User: What surface of this M15 peptidase, from unclassified Microviridae, does the nanobody have to cover?

The target is: MEFFRYSEFQCKCGCGMLPQPFVMDNLDHIRRALRVPLVIHSGARCARHNARVGGALLSQHVKGRAVDIRWPEGHQSALLGLLQRNGVRGIGIYPTFVHADWREGPSAFWVRPEGART

The starting nanobody is: QVQLVETGGGLVQTGGSLRLSCKASGRTSDILAMGWFRQAPGKERDFVAKIWFIFGIPTYADSVKGRFTISRDNASNMVYLLMNNLKPEDTAVYYCAAQSFNYINSDKEEGYQYWGQGTQVTVSS

A model of the two together, with the target as the first chain:
Amino acid sequence: MEFFRYSEFQCKCGCGMLPQPFVMDNLDHIRRALRVPLVIHSGARCARHNARVGGALLSQHVKGRAVDIRWPEGHQSALLGLLQRNGVRGIGIYPTFVHADWREGPSAFWVRPEGART
Amino acid sequence: QVQLVETGGGLVQTGGSLRLSCKASGRTSDILAMGWFRQAPGKERDFVAKIWFIFGIPTYADSVKGRFTISRDNASNMVYLLMNNLKPEDTAVYYCAAQSFNYINSDKEEGYQYWGQGTQVTVSS
């Protein structure tokens, strides 16, 4: 990876869980194209940590297919465009970050969804 | 700034159809949704439909659901409102409107920062 350390994507509980490699590779490509730093709020979540933070049982973070990205000031629309062009099919809009996931099946979009994530 | 220009209004008989178009130009990078409002004489401006630029997801007012279709051309900043089975109560000035990042998830007029000049739709009996 050119722009991120693996630790930025690891489960916050300290267990060492990482997302699937393609998630991190896509974020590296998106960061390169966007040309501004991206802050990862959340990457992988193990099942125990996901439950503790109120995440859904079938969370894409538990599957290692999701990332929460702090909004890059002044580049919000550019980030959303890059996510969609790079195969993201789940997008959740939160006040301080965007949830992005590479879910299998139908696309999903929500604004301030239910659950523990804000 | 963002400019919105509506076209496609006119006179049509009850049961007829019209397609409204709206072109967005200028600094469009902050637009996350576009939609339509309408205002009949002496009435408040009412929400009709919106489409999110993310995945092209539409939302409709109950009064038009099943009769109106909002769509977007992904290759351009064009949004369309196809209005089928028009009724006299659909007579109004139709306004194109755009919603920026900061006002996400509001269907009230205060949630839209950019407005067109309006186009008249008149449905005769």

Model: The site spans a helix, neighboring strands and the loops around them. Every structure and outcome here comes from prediction, and none from measurement. Residues are numbered sequentially along each chain, not by an antibody scheme. Each candidate makes its swaps in the parent, meaning the best nanobody so far.

User: What do S29N, I54L and F55L do?

Model: The candidate ranks worse. It adds an amide in CDR1 and leucines in CDR2, but neither it nor the start can be placed reliably on the target, so there are no contacts to compare.

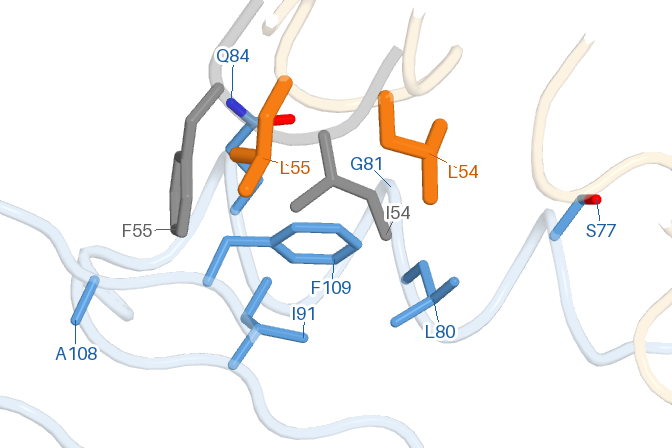
F55L and I54L appear near target L80, I91 and F109, with old side chains gray, new ones orange and target residues blue. Each close-up shows one of several predicted models, with close polar atoms joined by dashes; the text goes by what most predictions agree on, which may be fewer bonds.

User: And D30Y, F55S and I104M?

Model: They are expected to hurt. CDR1 loses a charge, CDR2 loses a ring and CDR3 gains a flexible side chain, with no dependable pose emerging.

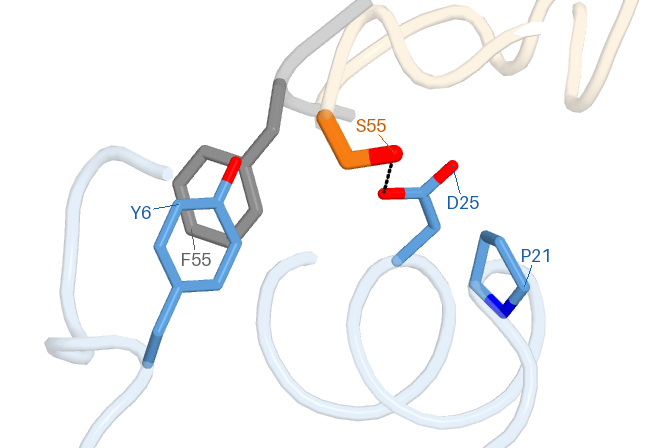
F55S is shown near target Y6, P21 and D25, with the old binder laid onto the new pose.

User: How about D30P, F55I and F101W?

Model: This set is predicted to be damaging. Proline restricts the CDR1 backbone and tryptophan enlarges a CDR3 ring, but the placement remains too uncertain to explain the result.

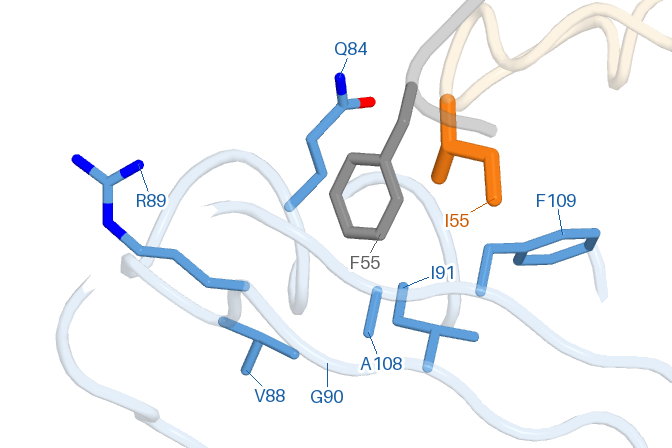
F55I is drawn with target Q84, R89, I91 and F109.

User: What about L32Y, F55H and I104L?

Model: That ranks worse too. Polar rings replace hydrophobic side chains in CDR1 and CDR2, again without a trustworthy interface.

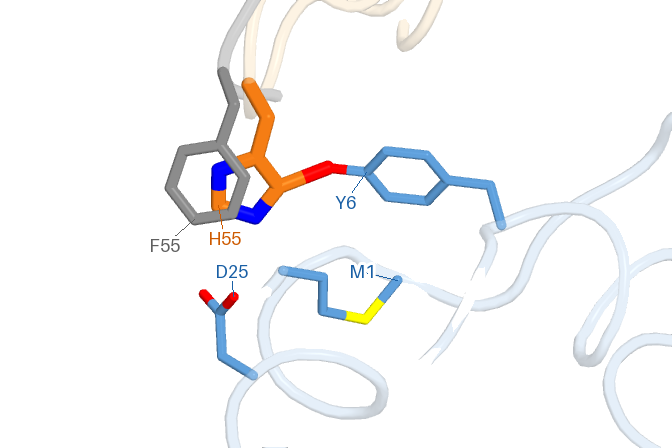
F55H appears near target M1, Y6 and D25, with the old binder superimposed on the new pose.

User: And S29N, F53L and F55T?

Model: These swaps are expected to hurt. Both CDR2 phenylalanines go, and the nanobody's position stays unresolved.

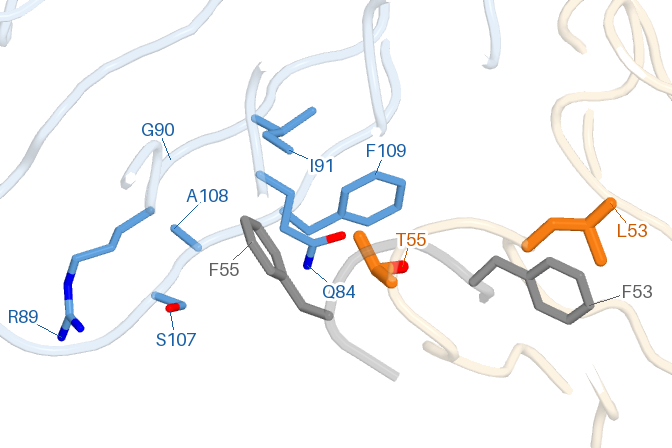
F55T and F53L are shown with target Q84, R89, I91 and F109.

User: What happens with W52K, F101I and I104V?

Model: The candidate ranks worse, so the start remains the parent. It sheds aromatic bulk in CDR2 and CDR3 and adds a charge, without settling on a site.

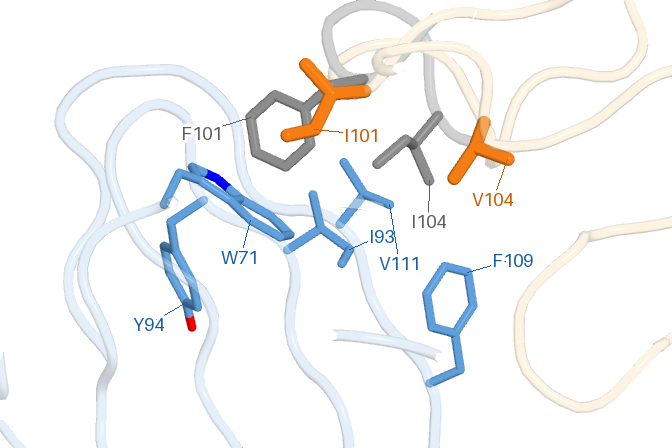
F101I and I104V appear near target W71, I93 and V111, with the old binder laid onto the new pose.

User: What about S29G, I54A and F101Y?

Model: This candidate ranks far better and becomes the parent. A convincing pose appears where there was none. In CDR1, G29 makes backbone-to-backbone hydrogen bonds with target Q76 and S77. In CDR2, A54 nestles against target L80, I91 and F109, while Y101 in CDR3 rests on target W71 and Q76. The smaller residues plausibly let the loops approach closely, though no swap can be credited alone.

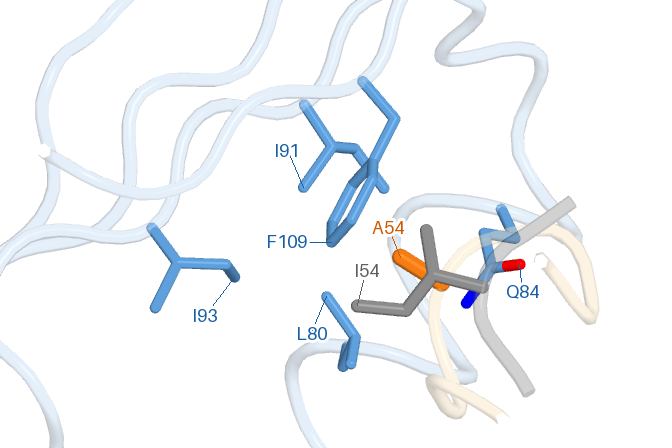
I54A is drawn with target L80, I91 and F109.

User: And D30N, I57V and D107N?

Model: They are predicted to be tolerated, ranking about level, and the parent stays. Binder residue 30 still grazes target Q76 and now also G74, valine keeps isoleucine's contact with target F109, and binder residue 107 has no lasting contact either way. Binder F53 gains packing on target S77 and a backbone hydrogen bond to Q84, perhaps offsetting lost contacts of binder L32 with target I93 and binder A54 with target L80.

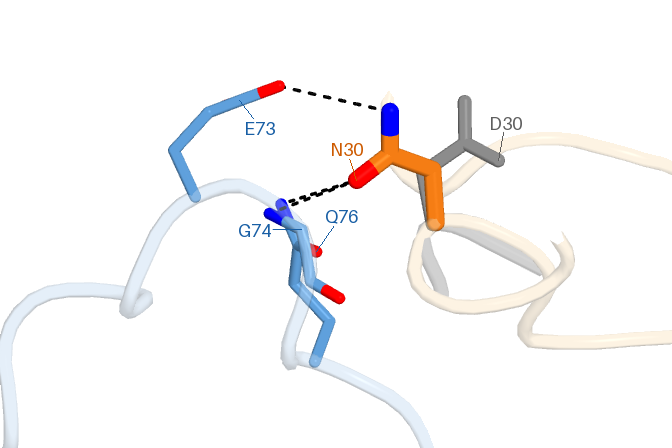
D30N appears beside target E73, G74 and Q76.

User: How do W52Y, N105G and Y112F fare?

Model: They are predicted to be highly advantageous, and all carry forward. Tryptophan at 52 lies against target F109 and V111, whereas tyrosine here keeps just F109. Binder residue 105 still only brushes target V111, and 112 makes no stable contact. Binder F53 gains a backbone hydrogen bond to target Q84, while binder L32 and A54 leave target I93 and L80, respectively. A smaller ring may let CDR2 reseat, but the contacts do not clearly explain so large a gain.

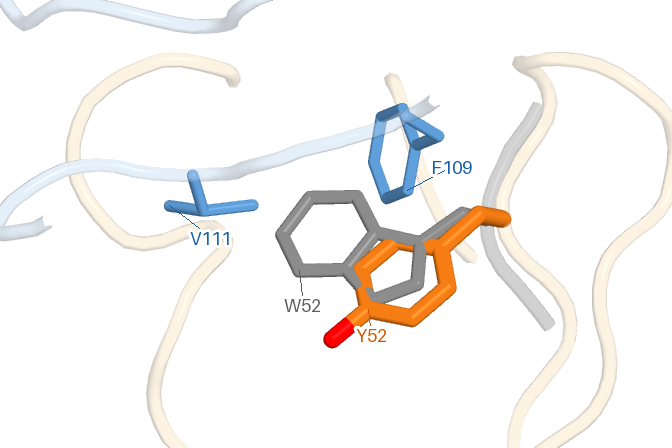
W52Y is shown with target F109 and V111.

User: What about D30N with P58A and Y103K?

Model: This ranks better and becomes the parent. Binder residue 30 still just skims target Q76, and binder positions 58 and 103 have no persistent contact before or after. The new feature is a hydrogen bond from binder Y101 to target E73, suggesting an indirect effect on loop shape. D30N also belongs to the earlier level candidate, so its own contribution is unclear.

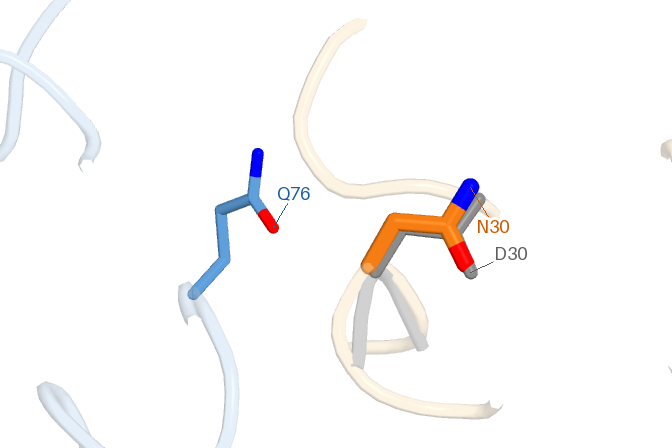
D30N is drawn next to target Q76.

User: And F53R, A54M and G105I?

Model: They are expected to hurt badly. In the parent, the F53 backbone bonds to target Q84 and A54 sits against target I91 and F109, but this candidate has no reliable pose. Methionine may overfill alanine's space, although the new charge or the bulk at binder position 105 could also matter.

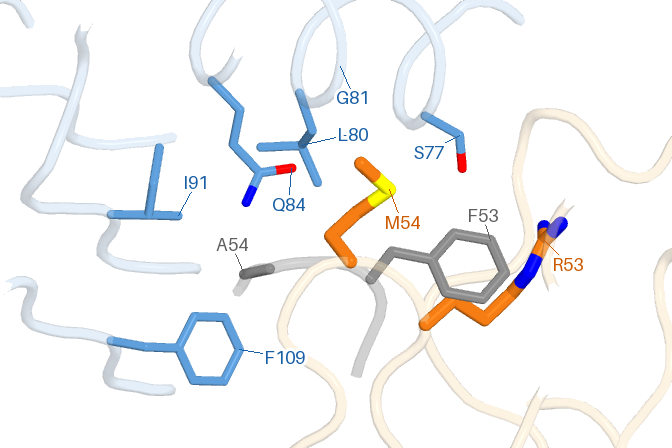
A54M and F53R appear with target L80, Q84, I91 and F109.

User: What do A54V, N102S and K103S do?

Model: The candidate ranks far worse. Valine meets target L80 instead of I91 and F109, serine at 102 loosens the contact with target P95, and binder residue 103 stays unengaged. Binder I31 and Y101 gain hydrogen bonds to target S77, but binder L32 loses its packing on target W71, Q76 and S77. Even a small branched side chain at 54 may disturb the fit.

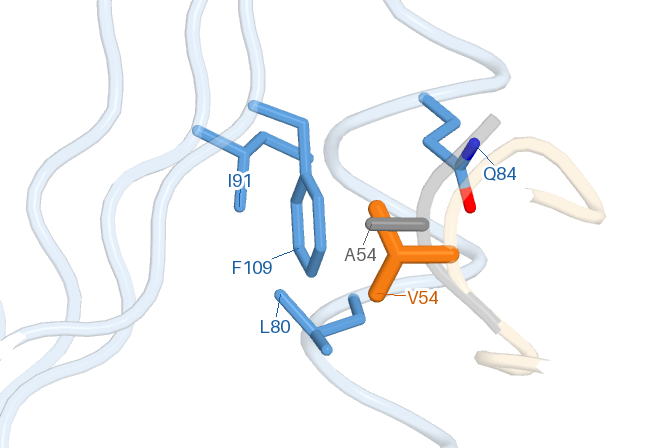
A54V is shown among target L80, Q84, I91 and F109.

User: How about Y52F, Y101G and G105Q?

Model: These are predicted to be damaging. Glycine at 101 gives up the ring's packing on target W71 and Q76 and its hydrogen bond to E73. Binder Y52, which reaches both target F109 and V111 in this parent, keeps only F109 as phenylalanine. The new glutamine packs against target V111, and binder N30 gains hydrogen bonds to target E73 and G74, but these apparently do not compensate.

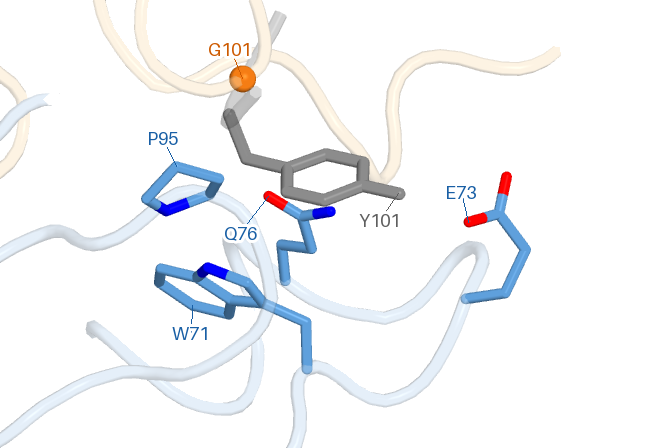
Y101G is drawn with target W71, E73, Q76 and P95.

User: And T28H, G29L and Y52M?

Model: That ranks far worse. The pose shifts, binder residues 28 and 29 lose steady contact, and glycine's backbone bonds to target Q76 and S77 disappear. Methionine retains target F109 but not V111. Binder N30 takes up bonds to the helix, yet binder L32 leaves target W71 and L80, and binder F53 releases target Q84. Leucine may not fit where glycine approaches so closely.

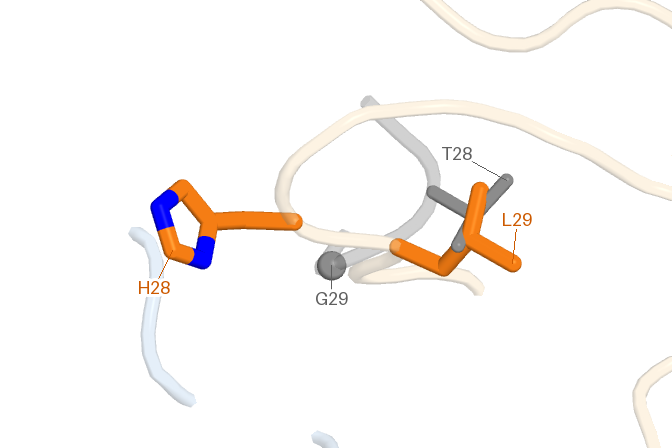
G29L and T28H are shown with the old binder laid onto the new pose and no target residue near enough to draw.

User: What about G29Q, N30L and G105N?

Model: They are predicted to be severely damaging. No dependable pose remains. Binder positions 30 and 105 touch the target only lightly in the parent, so replacing G29, with its bonds to the helix, is the likeliest cause, though it is not isolated.

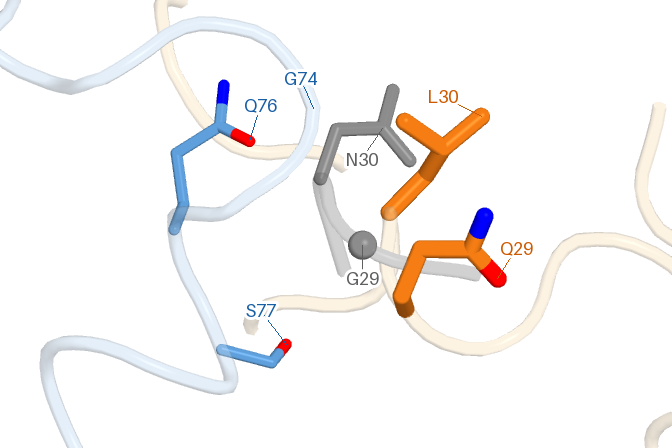
G29Q and N30L appear near target G74, Q76 and S77.

User: How do N30E, L32I and A54L fare?

Model: The candidate ranks far worse, and its placement becomes uncertain. The parent's L32 fits against target W71, Q76, S77 and L80, and isoleucine, branching nearer the backbone, may not match that shape. Leucine at 54 may also crowd target I91 and F109, and glutamate's role cannot be separated.

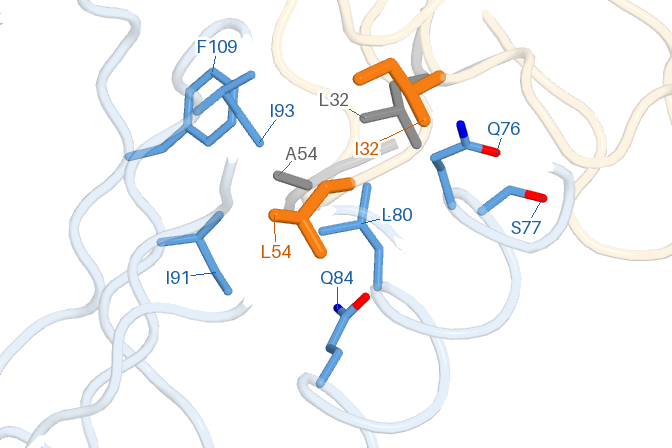
L32I and A54L are drawn with target Q76, S77, L80, I91 and F109.

User: And G29F, A54V and Y101F?

Model: These are expected to hurt greatly. Binder F29 keeps backbone bonding to target S77 and leans on G74, but loses the bond to Q76. Binder F101 preserves the ring packing, yet lacks the hydroxyl that bonds to target E73. Valine adds contact with target L80, while binder L32 loses target Q76. Extra hydrophobic contact seems a poor trade for these hydrogen bonds.

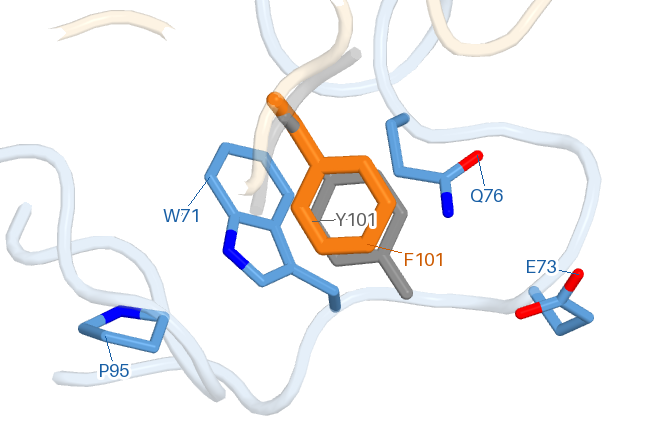
Y101F is shown beside target W71, E73, Q76 and P95.

User: What about A54Q, N102L and I104M?

Model: This ranks far worse. The parent's A54 meets target I91 and F109, its N102 meets target P95 and its I104 meets target I93, whereas the candidate cannot be placed with confidence. A long polar glutamine probably suits alanine's hydrophobic spot poorly, though the CDR3 swaps may contribute.

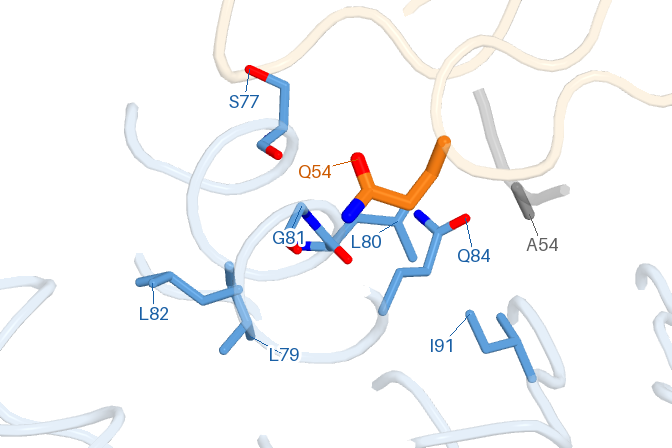
A54Q appears near target L80, Q84 and I91, with the variant laid onto the earlier design's pose.

User: Which design is best overall, and what does this target want?

Model: The best carries S29G, D30N, W52Y, I54A, P58A, F101Y, Y103K, N105G and Y112F. It ranks far better than the start and has a confidently predicted interface.

Its sequence is: QVQLVETGGGLVQTGGSLRLSCKASGRTGNILAMGWFRQAPGKERDFVAKIYFAFGIATYADSVKGRFTISRDNASNMVYLLMNNLKPEDTAVYYCAAQSYNKIGSDKEEGFQYWGQGTQVTVSS

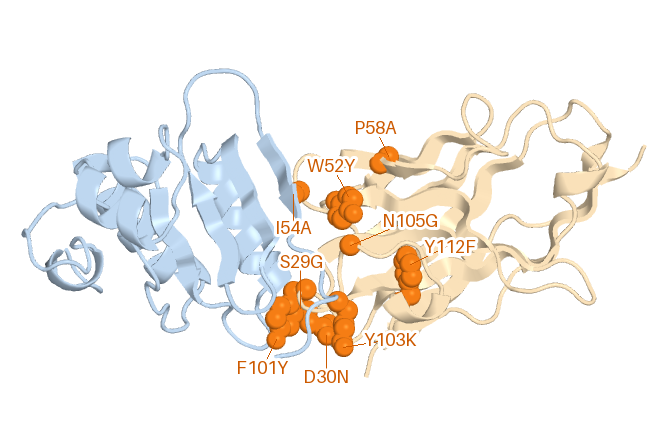
The whole final complex shows the target in pale blue and the binder in pale orange, with side chains that differ from the start as orange spheres.

The predictions favor small residues where the binder comes close: glycine at 29, bonding through its backbone to target Q76 and S77, and alanine at 54, against target I91 and F109. On the helix side, they favor leucine at 32 against target W71, Q76, S77 and L80, and tyrosine at 101, with a ring for target W71 and a hydroxyl for target E73.

Across the strands, the favored design gathers aromatic and hydrophobic side chains, Y52, F55 and I57, around target F109. Binder F55 also covers target R89, I91 and S107, and both binder F53 and F55 make backbone hydrogen bonds to target Q84. In CDR3, N102 and I104 cover target P95 and I93.

The predictions argue against enlarging binder positions 29 or 54, or removing the ring or hydroxyl at 101. Because the swaps come in groups, each of these preferences remains an inference.